# Mutations in a nanobody designed against nickel-responsive regulator 1

Target sequence: MSNIISISLNEKMLKELDRLRTEMGFSSRSEIIRSALRFMAQETQRKAHPGEAIYIIVYSDSPSFGKVVHGFKRLISAHLHSHLNSGKCMELIIAKGDGKQLSLLAKALLSCKGMEYSKFIYL

Starting nanobody (VHH) sequence: QVQLQESGGGLVQAGGSLRLSCAASGNLDPDEPLGWYRQAPGKEREFVAAILSAGIAFYADSVKGRFTISRDNAKNTVYLQMNSLKPEDTAVYYCASVLEGYWGQGTQVTVSS

In silico complex, binder last:
């Protein structure tokens, strides 16, 4: 059973939707939207749980990042900082804690201004 | 050992404001993130807000824009300013040391319609 909804997109977003639809081979706007929702649902269902986690982030201007790492330093067992050829920074963080602690670290990292990419892996 | 003591709870009408305080004593790590959680009757305790010693704050989506957390590091005290209160905000509010896992005894906030 399918339901019909209407969505308002500005011109820039609509062009990007159609570009991705064509590039990824979807037959309709509805099909790519359904695919995007499934992808987002999978990402949000990867919940933090007790154990270890890996946080990978890429950013271009984030004066808050060092403060977040410092505030959660008791959880962090390893931290790698690297400069990318694009001039952006990449951080890899390995942390140990309970699910609430790991989830809060993720939320704090996502609050950093200038974040361009994030991936959280709960082991 | 760390002790957390909340104050400032009470009864307020919808749309009103309250300010909660939490004084931390004992051997609190100066860099410990401090925060607020709440538990409504019959529900699980949920995250409300937290603040780092460096002043970076983050919030649950349900309170963002209405609540403001702040911190006085010299006094080891954290504050929660709660504005535009709704009946849904009725709960026992707990202060916590986020990484150490210490909890206060809680303070009741009741928002009447």

The target is nickel-responsive regulator 1 from an unclassified Candidatus Micrarchaeota organism, possibly a single domain of it. The site is largely helical, with hydrophobic residues (V68, F72, L75, L104, A108) among basic ones (K67, K73, R74, K107). All three CDRs of the 113-residue nanobody contact it, as does framework residue F47. Both chains are numbered sequentially, without an antibody numbering scheme.

Every structure and binding change described here is a computational prediction, not an observation. Each round mutates the template, meaning the best nanobody so far, and is compared with it.

## Round 1: E32→W and I56→M

Nanobody E32, in CDR1, forms a salt bridge with target R74, and I56, in CDR2, packs against target S64 and K67. With both mutated, predicted affinity is essentially unchanged, and the starting design remains the template. M56 extends to target V68, S111 and C112, while W32 lies against R74. Neither nanobody position 32 nor E100 now pairs with that arginine, so added packing may offset lost charge pairing.

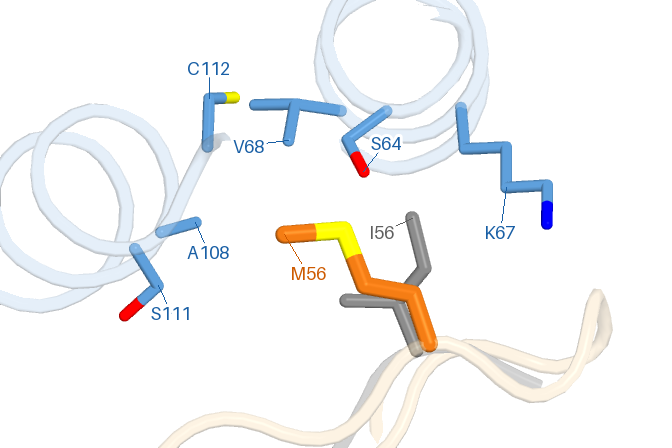
I56→M near target S64, K67, V68, A108, S111 and C112, with the old side chain gray, the new one orange and target residues blue. Only one of the repeated predictions is pictured each time, with dashes for its possible hydrogen bonds; the text follows the consensus of the predictions, so the two can differ.

## Round 2: E100→D

In CDR3, E100 packs against target R74 and forms a salt bridge with it. Predicted affinity increases, and D100 is carried forward. The aspartate keeps the salt bridge but gives up the packing, which nanobody L99 takes over. A shorter acid may hold the same charge pair with less flexibility to lose on binding.

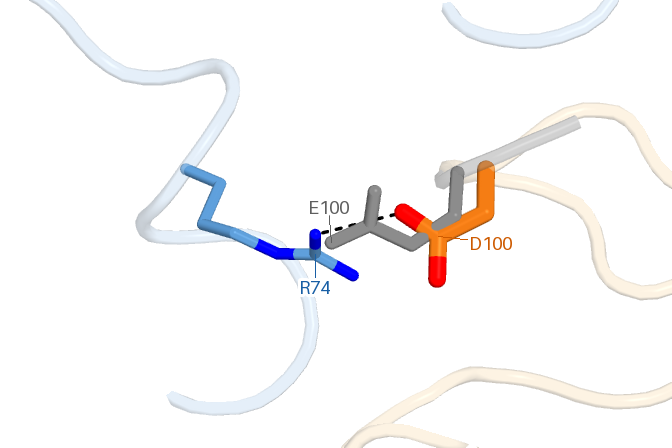
E100→D beside target R74.

## Round 3: I56→F

I56 in CDR2 rests on target S64 and K67. Phenylalanine here is strongly favored by the calculation and enters the template. F56 keeps both contacts and adds target V68, A108, S111 and C112, while nanobody F58 also reaches S111. The broad ring probably covers a partly nonpolar patch that isoleucine cannot span.

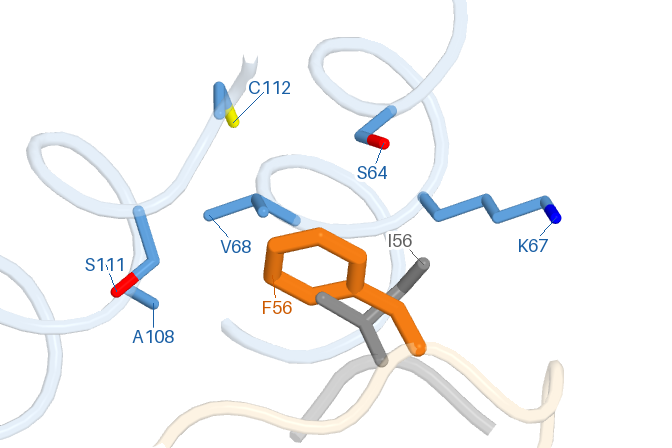
I56→F with target S64, K67, V68, A108, S111 and C112.

## Round 4: F56→Q

F56 now covers target S64, K67, V68, A108, S111 and C112. Predicted affinity decreases sharply with glutamine, so F56 stays. Q56 only grazes most of the same residues. A flexible, polar side chain apparently cannot replace the ring's close hydrophobic packing.

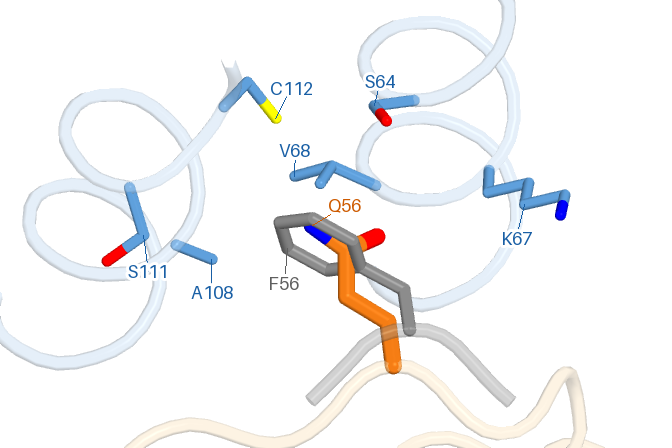
F56→Q with target S64, K67, V68, A108, S111 and C112.

## Round 5: A54→D and L99→D

A54 in CDR2 touches target K67. L99 in CDR3 packs on target F72 and L75, and its backbone hydrogen-bonds to Q101. The pair is strongly disfavored by the calculation and is dropped. D54 contacts K67 without forming a salt bridge, and D99 keeps the leucine's contacts while adding a hydrogen bond to the R74 backbone. Placing a charge against F72 and L75 is plausibly costly, although the two mutations cannot be separated.

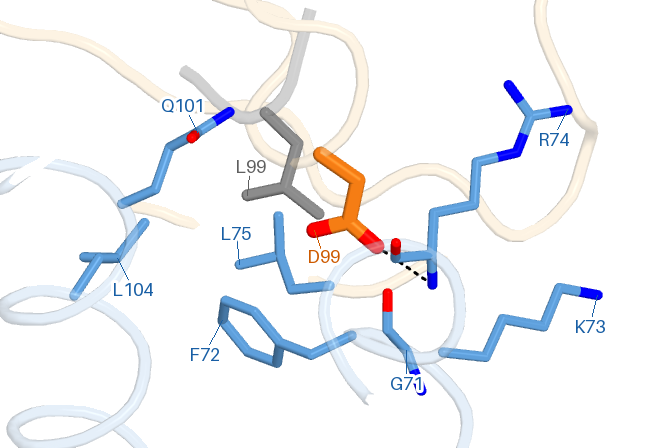
L99→D among target G71, F72, K73, R74, L75, Q101 and L104.

## Round 6: F58→A

F58, in CDR2, lies across target L104, K107, A108 and S111. Truncation brings a large decrease in predicted affinity, and the template is retained. The variant cannot be placed on the target with confidence, so its contacts are unknown. The ring is probably an anchor that a methyl group cannot replace.

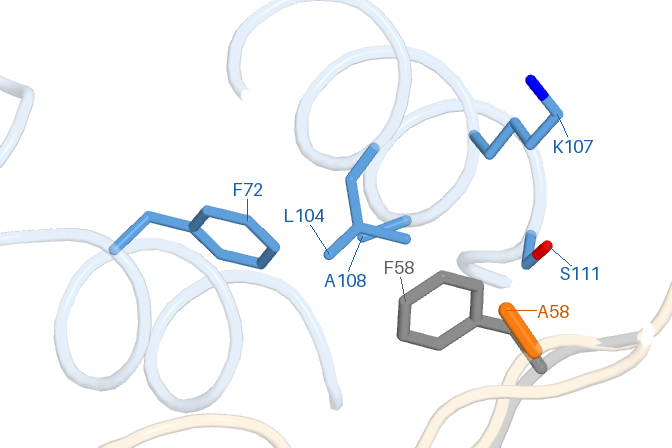
F58→A, with the variant laid onto the template's pose, near target F72, L104, K107, A108 and S111.

## Round 7: E32→D

E32 in CDR1 pairs with target R74. Shortening it makes no appreciable difference to predicted affinity, and the template stands. D32 hardly reaches R74, and nanobody D31 loses contact with target H70. The salt bridge from position 32 seems dispensable, perhaps because nanobody D100 also engages the arginine.

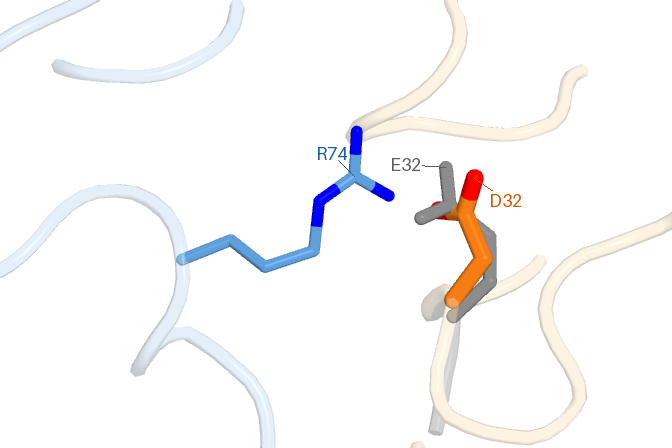
E32→D beside target R74.

## Round 8: E32→G and A54→S

E32 bridges to target R74 from CDR1, and A54 rests on target K67 from CDR2. The calculation favors the double mutant, which becomes the template. G32 only brushes target G71, and S54 keeps the K67 contact. Nearby, nanobody P33 gains packing on target L104, and L52 shifts from V68 to G71. Glycine may let CDR1 settle differently, but neither mutation can be credited alone.

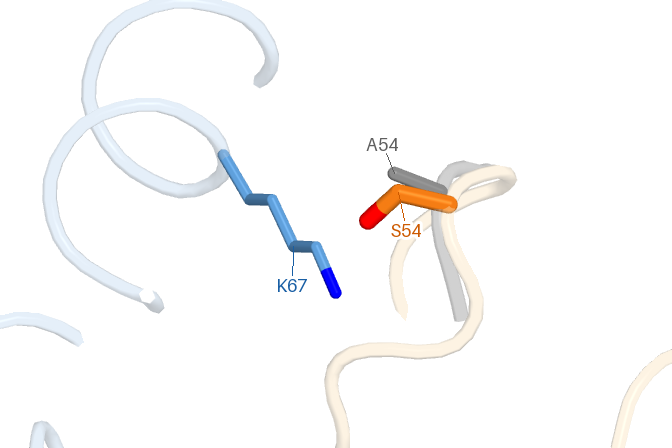
A54→S beside target K67.

## Round 9: L52→H and F58→E

Both residues belong to CDR2, where L52 packs on target G71 and F58 on target L104, K107 and A108. Predicted affinity falls steeply, and neither mutation is kept. No reliable binding arrangement emerges. As in round 6, loss of the F58 ring could suffice to explain this, leaving the effect of H52 unresolved.

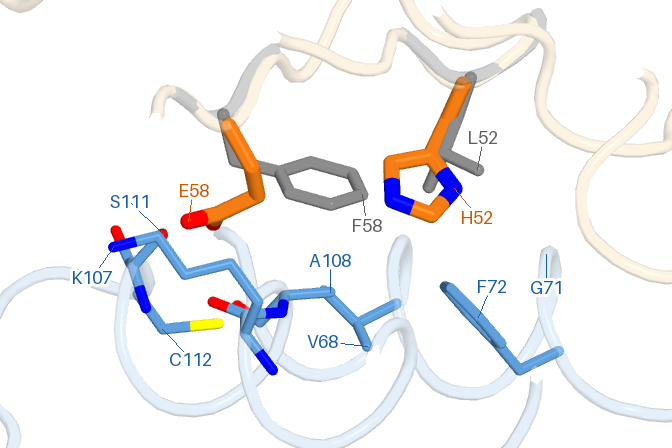
L52→H and F58→E, with the variant laid onto the template's pose, near target V68, G71, F72, K107, A108, S111 and C112.

## Round 10: F56→L and L99→Q

F56 in CDR2 contacts target S64, V68, A108, S111 and C112, while L99 in CDR3 sits on target F72 and L75. This combination is disfavored by the calculation and set aside. Q99 adds hydrogen bonds to the backbone of target G71 and R74, but L56 retains only S64. Nanobody Y59 and D61 also lose their polar links to target K107. The new hydrogen bonds apparently do not repay these losses, though each mutation's share is unknown.

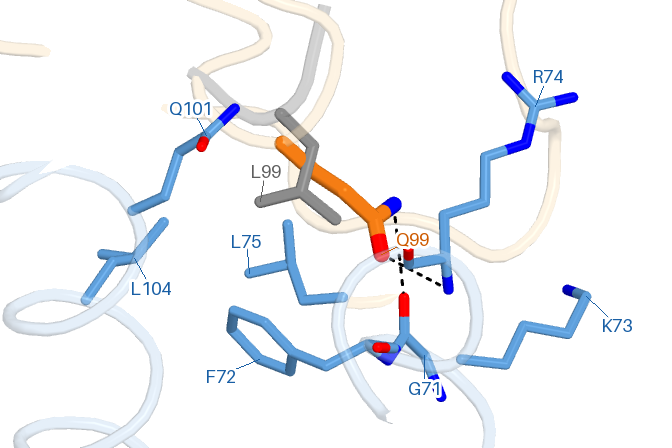
L99→Q among target G71, F72, K73, R74, L75, Q101 and L104.

## Round 11: A50→E

A50, in CDR2, makes only marginal contact with target L104. Glutamate causes a large decrease in predicted affinity, so alanine is retained. E50 hydrogen-bonds to target Q101 and presses on L104, while nanobody P33 loses its packing on F72 and L104, and D29 its salt bridge with R74. A larger, charged group beside this hydrophobic surface probably pays a desolvation penalty and displaces CDR1.

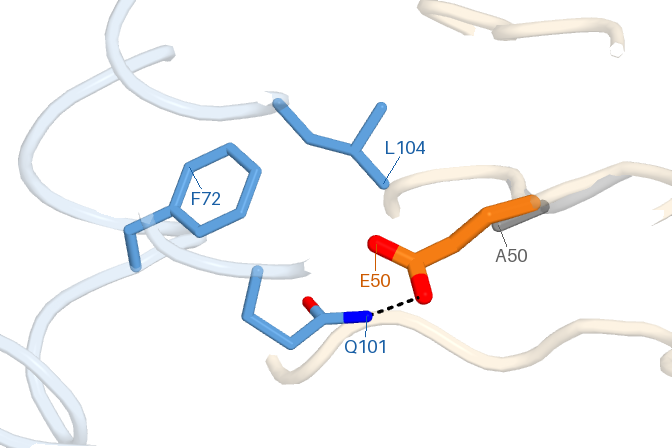
A50→E, with the template laid onto the variant's pose, near target F72, Q101 and L104.

## Round 12: D31→N

D31 in CDR1 hydrogen-bonds to target H70, forms a salt bridge with K73 and packs against both. The calculation is indifferent to the amide, and the template keeps D31. N31 preserves the H70 interactions but loses K73. That salt bridge therefore appears to contribute little, as is common for charge pairs exposed to water.

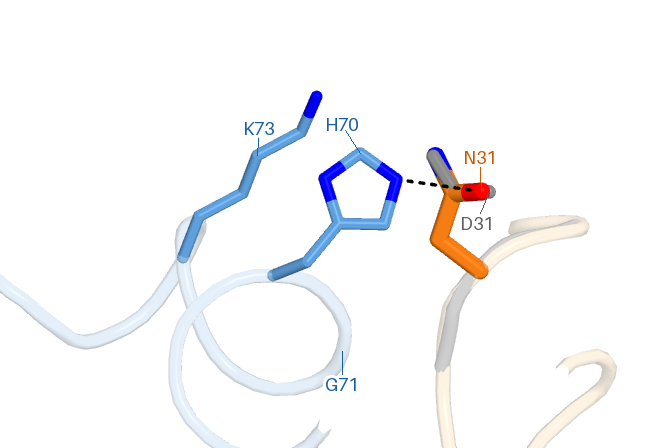
D31→N with target H70, G71 and K73.

## Round 13: F56→T

The CDR2 ring of F56 spans target S64, V68, A108, S111 and C112. With threonine, predicted affinity decreases, and the mutation is discarded. T56 merely skims S64 and K67, and the links from nanobody Y59 and D61 to target K107 disappear. Threonine is probably too small to cover the patch or to steady the neighboring residues.

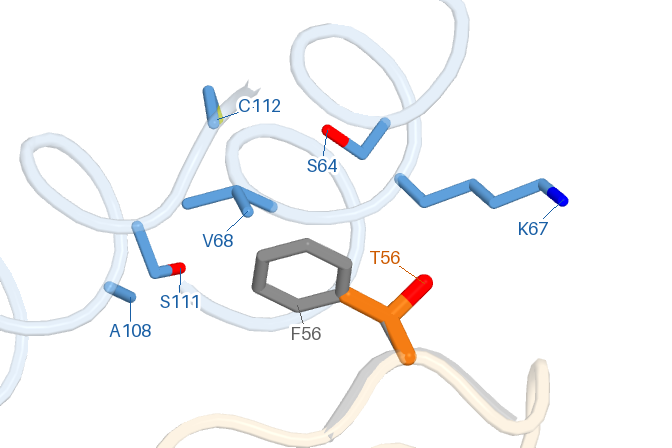
F56→T with target S64, K67, V68, A108, S111 and C112.

## Round 14: G32→S and P33→Q

In CDR1, G32 lies just within reach of target G71, and P33 packs on target F72 and L104. The calculation disfavors the pair, leaving the template as it is. S32 scarcely touches R74, Q33 keeps L104 but loses F72, and nanobody D31 separates from target H70. Glycine and proline have unusual backbone preferences, so replacing both may reshape the loop.

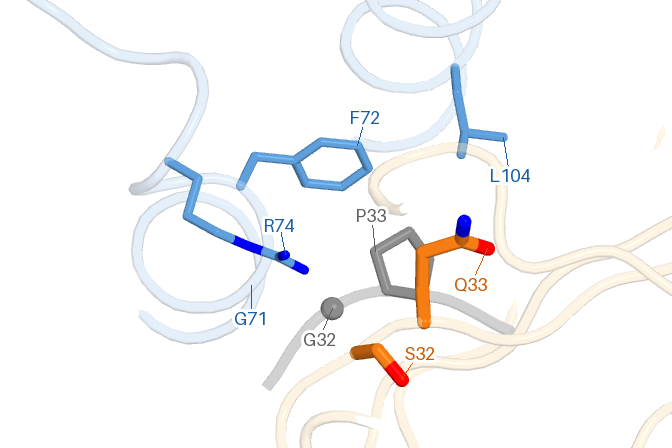
G32→S and P33→Q near target G71, F72, R74 and L104.

## Round 15: D31→Q and P33→W

D31 engages target H70 and K73, and its CDR1 neighbor P33 rests on target F72 and L104. A large decrease in predicted affinity follows, and both mutations are dropped. The modelled complex is too uncertain for contacts to be assigned. Because position 31 tolerates losing its charge in round 12, crowding by tryptophan is the likelier cause, though glutamine's extra length may also matter.

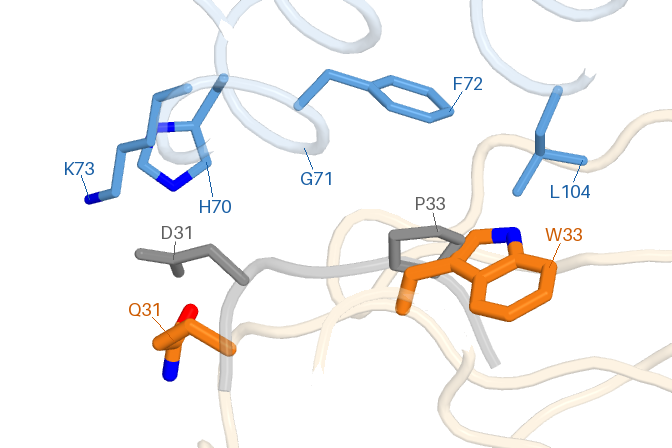
D31→Q and P33→W near target H70, G71, F72, K73 and L104.

## Round 16: G32→D and F56→I

G32 in CDR1 grazes target G71, while F56 in CDR2 reaches from target S64 and V68 to A108, S111 and C112. The variant is strongly disfavored by the calculation and is not adopted. I56 contacts only S64 and K67, D32 makes little contact with R74, and nanobody P33 leaves target L104. Reversing round 3 probably explains much of the loss, although removing the glycine may add to it.

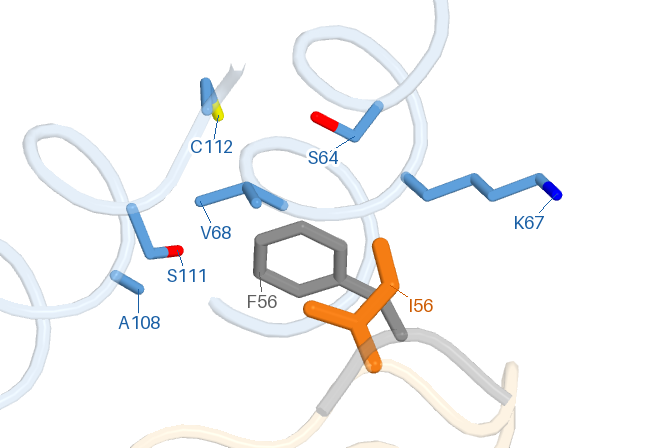
F56→I with target S64, K67, V68, A108, S111 and C112.

## Round 17: F58→Y and L99→P

F58 in CDR2 packs on target L104, K107 and A108. L99 in CDR3 packs on target F72 and L75, with a backbone hydrogen bond to Q101. Predicted affinity decreases markedly, and the template is unchanged. Y58 and P99 keep these contacts and add S111 and L104, respectively, although nanobody P33, L52 and F56 lose some packing. The contacts do not readily explain so large a decrease. Proline may strain CDR3, or the tyrosine hydroxyl may be poorly accommodated.

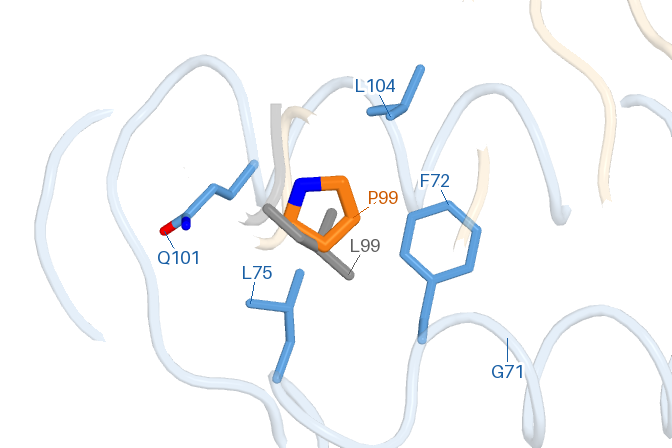
L99→P among target G71, F72, L75, Q101 and L104.

## Final design

The best design is the template from round 8, which carries E32→G, A54→S, I56→F and E100→D. Its predicted affinity is far higher than that of the starting nanobody, and its interface is modelled with confidence.

Final nanobody sequence: QVQLQESGGGLVQAGGSLRLSCAASGNLDPDGPLGWYRQAPGKEREFVAAILSSGFAFYADSVKGRFTISRDNAKNTVYLQMNSLKPEDTAVYYCASVLDGYWGQGTQVTVSS

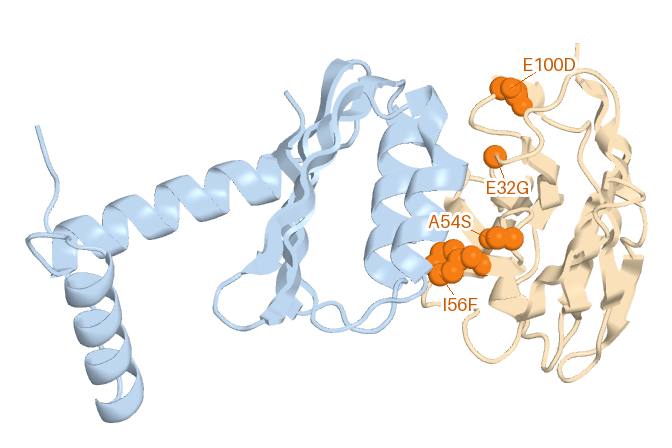
The whole final complex, with the target pale blue, the nanobody pale orange and side chains that differ from the start as orange spheres.

## What the target wants from a binder

The predictions favor an interface carried by two CDR2 phenylalanines. Nanobody F56 covers target S64, V68, A108, S111 and C112, and no aliphatic or polar alternative tried shows a comparable benefit. F58 lies on target L104, K107 and A108, and variants lacking a ring there have no dependable modelled complex.

Around target F72, L75 and L104, the calculation favors a small residue at nanobody position 50, proline at 33 and leucine at 99. The last two preferences rest only on double mutants, as does the benefit of G32 with S54.

Among the charge pairs, aspartate is favored over glutamate at nanobody position 100, facing target R74, whereas the salt bridges from positions 31 and 32 appear expendable. The predictions argue against shrinking either aromatic anchor and against placing charged or polar side chains on the hydrophobic center, even when they add hydrogen bonds.